# A helical minibinder for a bacterial MutT/nudix protein

The target is a bacterial protein of the MutT/nudix family. Its binding site combines a charged helical face with neighbouring loops that carry both hydrophobic and charged side chains.

Target sequence: MTQPKIGVGVLIVREGRLLLGRRRGSHGADSWSAPGGHLEFGETPEACARREVLEETGLVVGKLAKVAFTNDFFIAEKKHYVTLFMLTEDVRGTPQRCEPDKCAGWEWFSADELPQPLFAPLETLLQEGGLLPLLTGR

Starting binder, 75 residues: QPELDFSKMSIAEIIRAIKAFRERRRAAIEEAEDEEELEEEAEEAEEEFDEFHEKLLEAMDDEEAFREVVEEYLQ

Backbone model:
Amino acid sequence: MTQPKIGVGVLIVREGRLLLGRRRGSHGADSWSAPGGHLEFGETPEACARREVLEETGLVVGKLAKVAFTNDFFIAEKKHYVTLFMLTEDVRGTPQRCEPDKCAGWEWFSADELPQPLFAPLETLLQEGGLLPLLTGR
Amino acid sequence: QPELDFSKMSIAEIIRAIKAFRERRRAAIEEAEDEEELEEEAEEAEEEFDEFHEKLLEAMDDEEAFREVVEEYLQ
């Protein structure tokens, strides 16, 4: 029996640019995604966001805002995620590829130059009109 | 307890050690004898991480302070 999982995605913005990494080794491989991962038993979404960002990038994020959620089916992989998106501009450090088997590297992108393809939850957020206003302040 | 010499580790290596420590902590919690023990241990582990993360945020501009905060968490 397959149950939906709760994901957390962290939209880290610095100087108007969004941090994205190219996925490896899992569903959505070769697509670009924000740092994030599974919400674990006992975690708040904010704690999950801080943990996943630290583990994947070495960045330490402070203040987080709850900004959106998406619902995504990965039919071929038989996965279903509700993804909680957090937003922060309060970030310290320089991103590093801490999990090279899961990510090809981290890059900063402006809103008008987002890479393709985007990981499905992030693409859903974009298509629903929830991403670009966060990057441009509108 | 891992036998680590933080003075010689890169930041990425330290981050991986933090992740490994947490994974072991969470795996041990999943072996709890009952649901109440599971909930208590999970809550404690998350409070430990929250305190660690707050200290880490304050230490990010000082590599020695950063390493001391990590060392304290991994004890």

Initially, binder helix 1 lay against target E40, R51, E55 and the loop around C98, while helix 2 ran from target F41 past R50 to V60 and R92. All structures and binding effects here are model predictions, not experimental findings. Each round altered the parent, meaning the best design so far, and changed positions always belong to the binder.

## Round 1: A to L at position 12, R to S at 26, L to F at 38, E to K at 46

Predicted binding was weaker, and the changes were dropped. In helix 1, binder L12 gained packing on target Q96 and C98, but S26 lost arginine's salt bridge to target E40 and its hydrogen bond to the F41 backbone. That loss may have outweighed the relief of charge repulsion between position 46 and target E43.

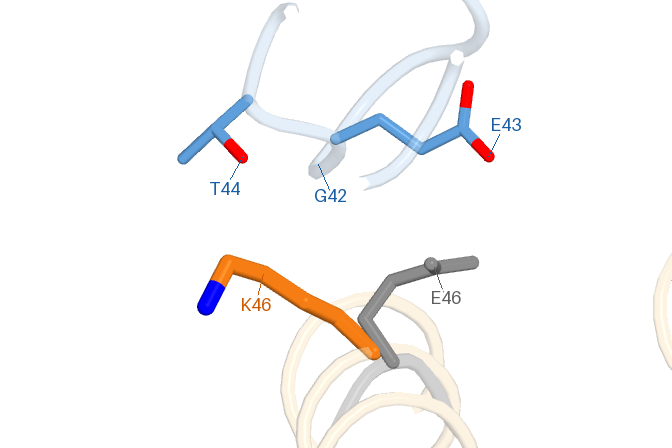
E to K at position 46 near target G42, E43 and T44, with the old side chain gray, the new one orange and target residues blue. These views use one predicted model apiece and draw its polar contacts as dashes; the text counts only contacts that most of the models share.

## Round 2: K to V at position 19, L to Q at 38, A to S at 42, M to L at 60

This set was predicted to be highly damaging and was discarded. No reliable pose emerged, so explanations are tentative. Valine could not replace lysine's salt bridge to target E99, and positions 38 and 42 became polar where they had touched the ring of target F41.

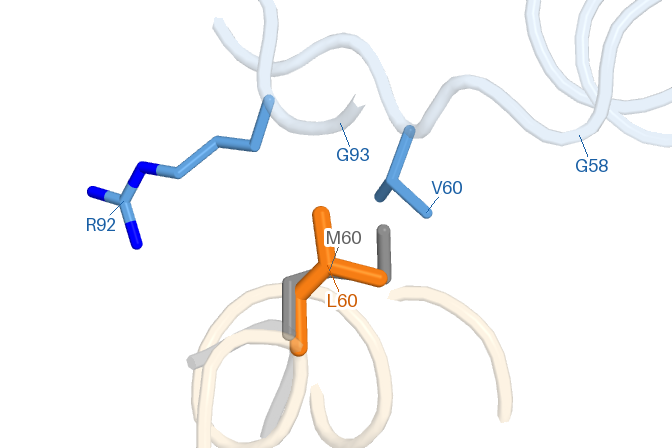
M to L at position 60 near target V60 and R92.

## Round 3: E to L at position 39

The change was predicted to be tolerated, with no clear gain, so the parent stayed. Leucine in helix 2 packed against target F41, which glutamate had only grazed, but this contact alone was apparently insufficient.

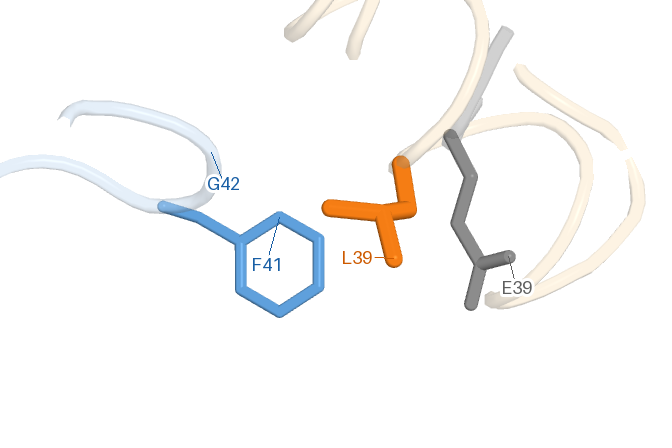
E to L at position 39 beside target F41 and G42.

## Round 4: Q to G at position 1, E to L at 39, E to Q at 43, D to E at 50

Predicted binding was stronger, and this design became the parent. Binder E50, longer than aspartate, rested on target A47 and formed a salt bridge with target R50. Binder Q43 removed a negative charge near an acidic part of the target, L39 again met target F41, and G1 made no lasting contact. The salt bridge plausibly helped, though it was not tested alone.

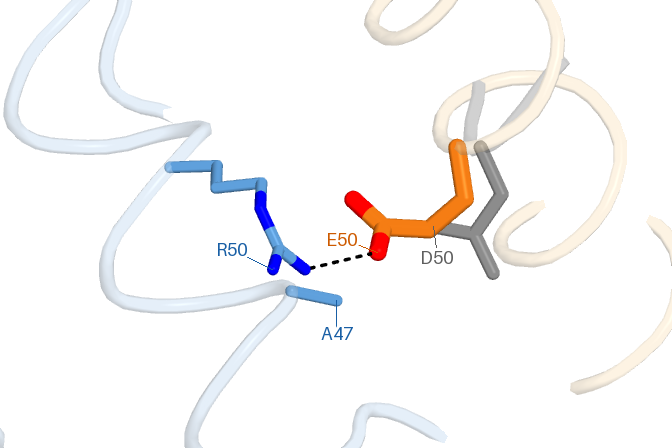
D to E at position 50 beside target A47 and R50.

## Round 5: A to L at position 42

This single change was predicted to be advantageous and was carried forward. Alanine already touched target F41, but leucine probably covered more of the ring, alongside binder L38 and L39. The gain came even though binder F49 lost contact with target L54.

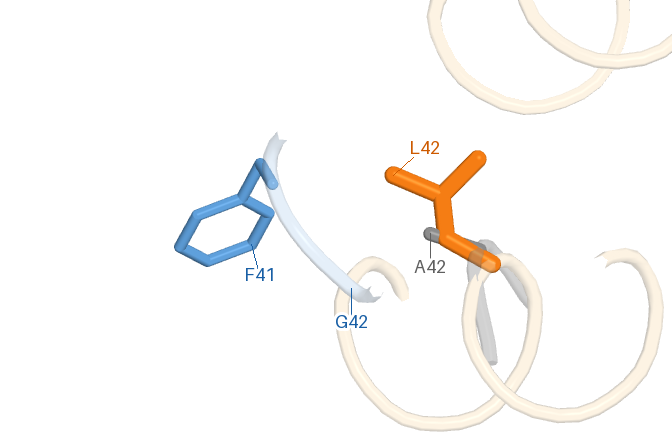
A to L at position 42 beside target F41 and G42.

## Round 6: I to F at position 15, E to D at 46, L to R at 57, M to A at 60

These changes weakened predicted binding and were not kept. Binder R57 paired with target D90 but brought positive charge close to target R92. Binder A60 and L56 no longer packed on target V60, and F15 lost target E55. Thinner hydrophobic cover may have cost more than the salt bridge returned.

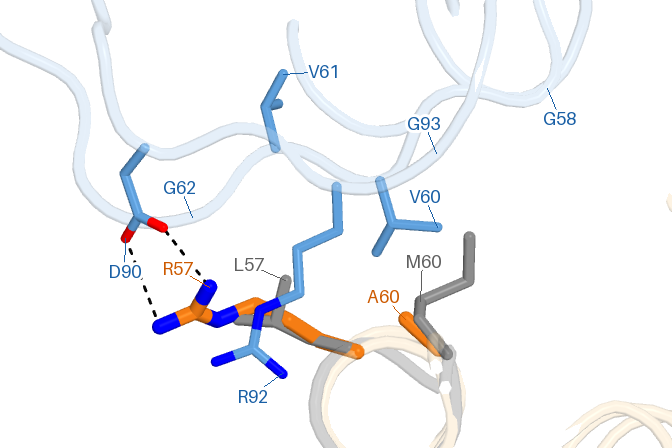
L to R at position 57 and M to A at 60 near target V60, D90 and R92.

## Round 7: E to V at position 46, H to L at 53, E to D at 54, L to M at 57

The combination strengthened predicted binding and became the parent. Binder V46 kept the packing on target E43 without glutamate's repulsion from target E40 and E43. Binder D54 gained a salt bridge to target R50, which L53 also touched, while giving up histidine's contact with target V60. Flexible binder M57 extended leucine's contacts to target V61, G62 and D90. Any of these could have contributed.

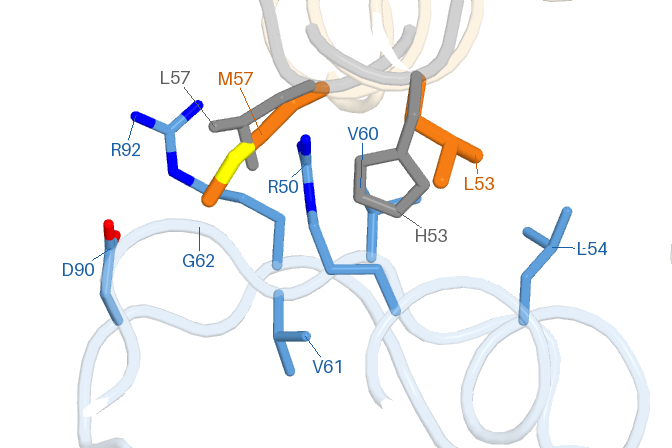
L to M at position 57 and H to L at 53 near target R50, V60, D90 and R92.

## Round 8: I to W at position 15, R to F at 16, R to F at 26, L to G at 53

Predicted binding was much weaker, and the parent was retained. Without a dependable pose, the cause could only be guessed. Phenylalanines could not supply the arginines' hydrogen bonds to the target backbone at C98 and F41, tryptophan may have crowded target L54, and glycine tends to destabilize helices.

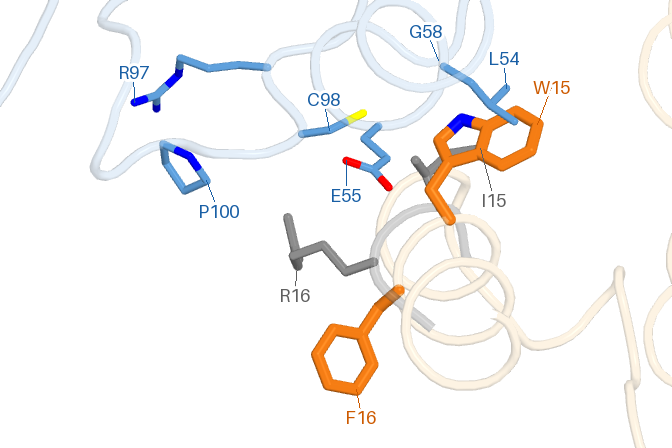
I to W at position 15 and R to F at 16 near target L54, E55 and C98.

## Round 9: S to D at position 7, E to M at 50, E to R at 51, D to E at 54

The set was predicted to be damaging and was left behind. Binder M50 packed on target E46, A47 and R50, but neither it nor binder E54 kept a salt bridge to that arginine. Positions 7 and 51 contributed little contact, so lost charge pairing seemed the likeliest cause.

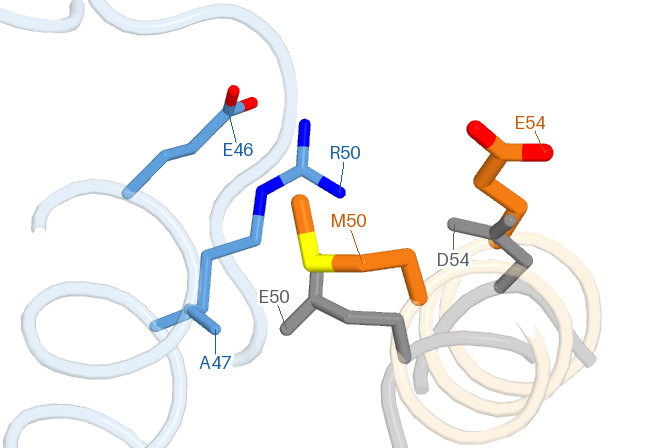
E to M at position 50 and D to E at 54 near target A47 and R50.

## Round 10: K to R at position 19, L to I at 42, Q to E at 43, F to D at 49

Predicted binding fell sharply, so the parent stood. Binder R19 formed salt bridges with target E55 and E99, and I42 still touched target F41. However, binder D49 traded aromatic packing on target R51 for probable repulsion from target E43, and binder E43 lost target G42. Helix 1 also shed contacts with target G58 and C98.

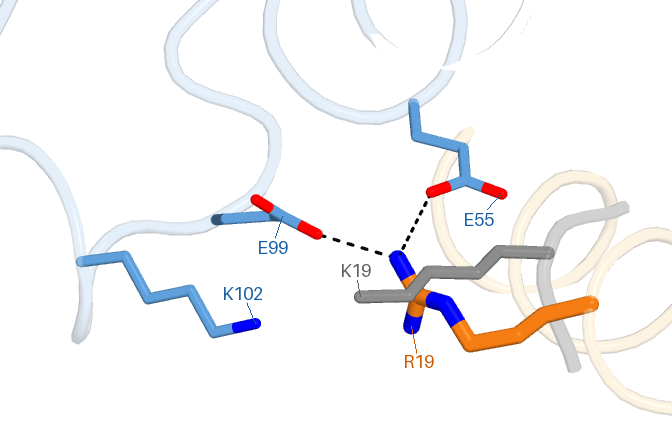
K to R at position 19 near target E55, E99 and K102.

## Round 11: R to Y at position 16, K to Q at 19, L to D at 39, M to K at 57

Together these were predicted to be very damaging, and none was adopted. Binder Y16 lost the hydrogen bond to target C98, Q19 kept only a hydrogen bond in place of the salt bridge to target E99, and D39 left target F41. Binder K57, like arginine earlier, reached target D90 at the price of approaching positively charged R92.

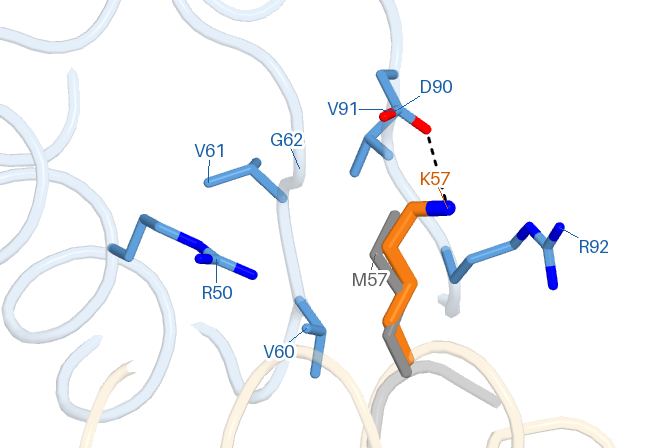
M to K at position 57 near target V60, D90 and R92.

## Round 12: Q to E at position 43, L to Y at 53, D to E at 54, M to F at 60

Much weaker predicted binding ruled this design out. The aromatics gained contacts: binder Y53 hydrogen-bonded to the target V61 backbone, and F60 reached target G93. But the binder shifted, helix 1 lost contacts with target G58 and C98, and position 54 lost its salt bridge. The larger rings may have displaced the helices.

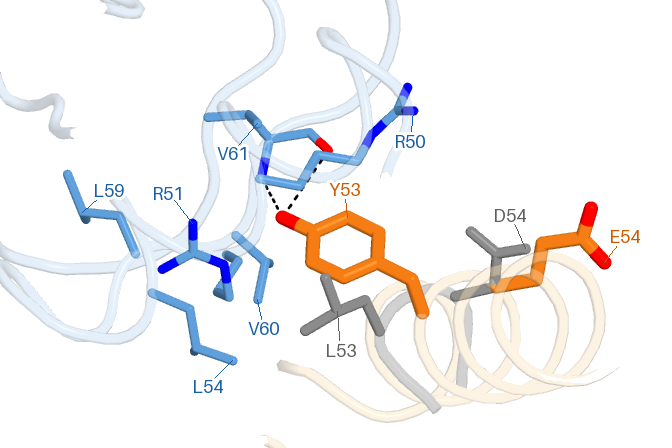
L to Y at position 53 and D to E at 54 near target R50, V60 and V61.

## Round 13: Q to G at position 43, E to S at 50, D to E at 54, M to F at 57

Predicted binding was weaker, leaving the parent in place. Binder F57 touched the same target residues as methionine. The loss more probably came from S50 and E54, neither of which paired with target R50, or from G43, which left target G42 and may have loosened helix 2.

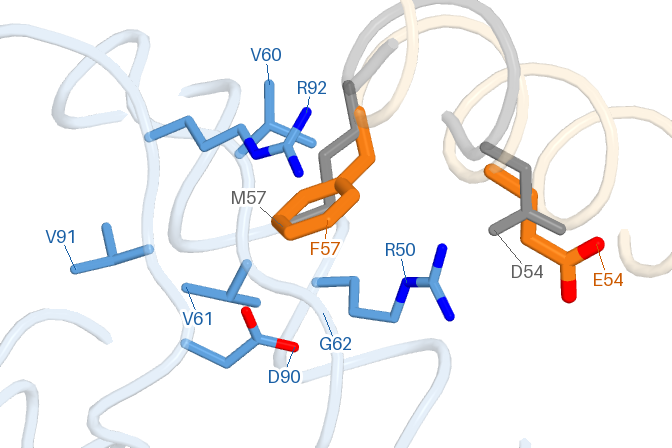
M to F at position 57 and D to E at 54 near target R50, V60 and R92.

## Round 14: R to Y at position 16, R to F at 26, L to F at 39, E to R at 50

These changes were predicted to be severely damaging and were rejected. Binder F39 stayed on target F41, but Y16 and F26 made no lasting contact, forfeiting the arginines' backbone hydrogen bonds and the salt bridge from position 26 to target E40. Position 50 now offered target R50 a like charge instead of a partner.

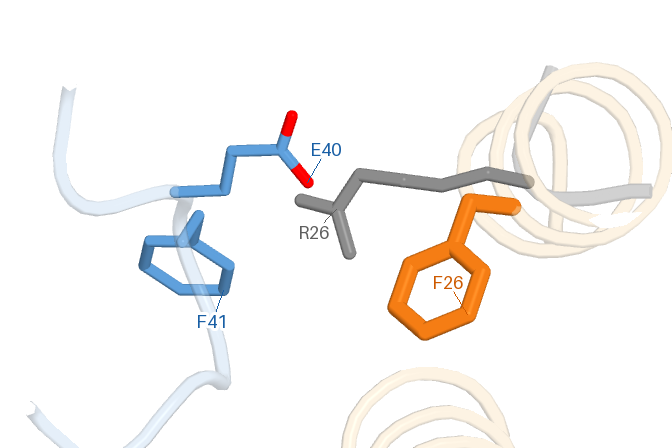
R to F at position 26 near target E40 and F41.

## Round 15: E to K at position 23, Q to E at 43, V to E at 46, D to E at 54

Predicted binding was far weaker, and the parent remained. Binder E46 restored the repulsion from target E43, while binder E43 and E54 lost target G42 and R50 respectively. Position 23 stayed out of contact. Added negative charge probably suited this acidic edge poorly.

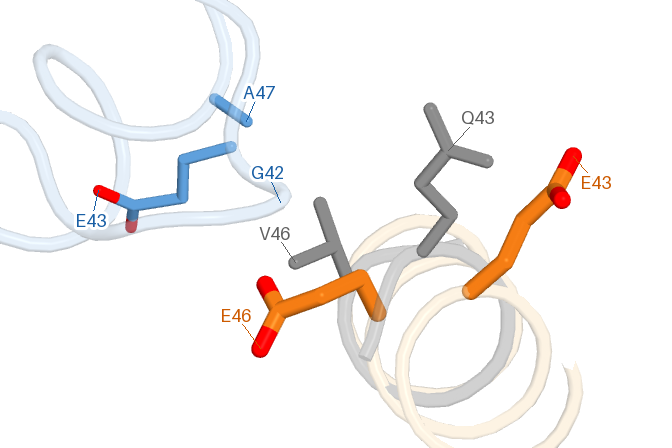
V to E at position 46 and Q to E at 43 near target G42 and E43.

## Round 16: A to E at position 12, R to Y at 22, L to F at 38, L to Y at 39

The set greatly weakened predicted binding and was set aside. Binder Y22 still lay against target R51 but lacked arginine's salt bridges to target E40 and E55. Binder E12, I15 and R16 all lost target C98. The aromatics at 38 and 39 stayed on target F41, suggesting that the trouble lay in helix 1.

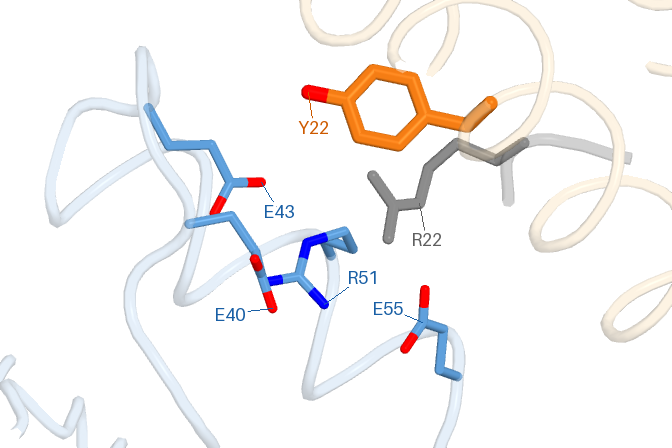
R to Y at position 22 near target E40, R51 and E55.

## Round 17: S to T at position 10

Predicted binding was essentially unchanged, and the change was not kept. Neither small hydroxyl side chain at this loop position made lasting contact with the target.

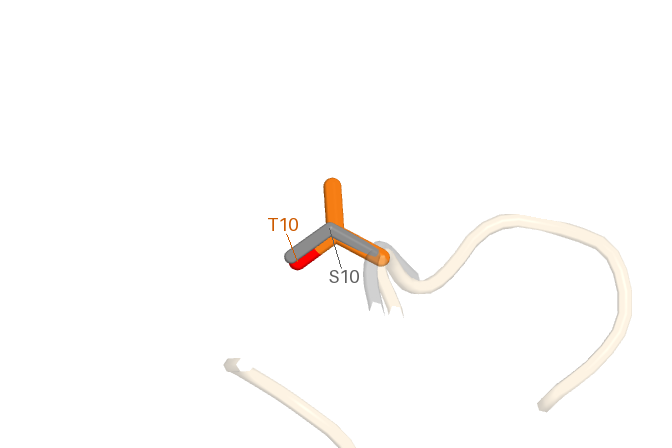
S to T at position 10, with no target residue near enough to draw.

## The final design

The best design came from round 7 and included the changes of rounds 4 and 5. Its predicted binding was much stronger than the starting binder's, with a confidently modelled interface.

Final sequence: GPELDFSKMSIAEIIRAIKAFRERRRAAIEEAEDEEELLEELQEAVEEFEEFLDKLMEAMDDEEAFREVVEEYLQ

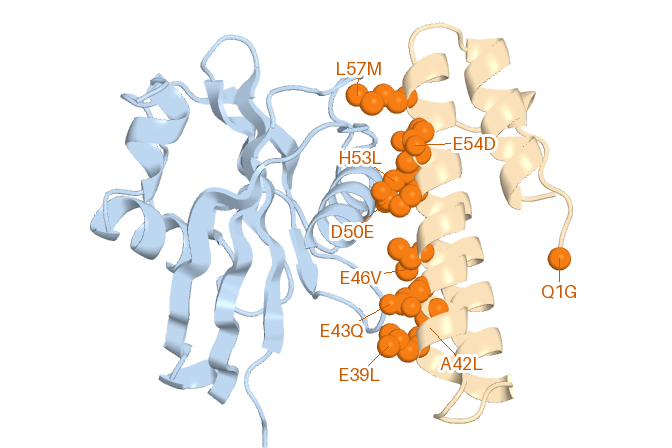
The whole final complex, with the target pale blue, the binder pale orange and side chains that differ from the start as orange spheres.

## What this target wants from a binder

In helix 1, the predictions favored positive side chains: K19 for target E99, R22 for target E40 and E55, and R26 for target E40. Binder A12, I15 and R16 held the target's C98 loop.

In helix 2, they favored leucines at 38, 39 and 42 around target F41, with position 42 the only gain shown in isolation. Neutral Q43 and V46 suited the acidic edge, binder F49 covered target R51, and binder E50 and D54 paired with target R50 beside binder L53. Hydrophobic L56, M57 and M60 covered target V60, with the methionines also reaching R92.

The predictions argued against aromatics replacing the helix 1 arginines, acids at 43, 46 or 49, positive charge at 57, and loss of the acid at 50. Even glutamate at 54 repeatedly missed the salt bridge that aspartate made. Most of these preferences were inferred from changes made in groups.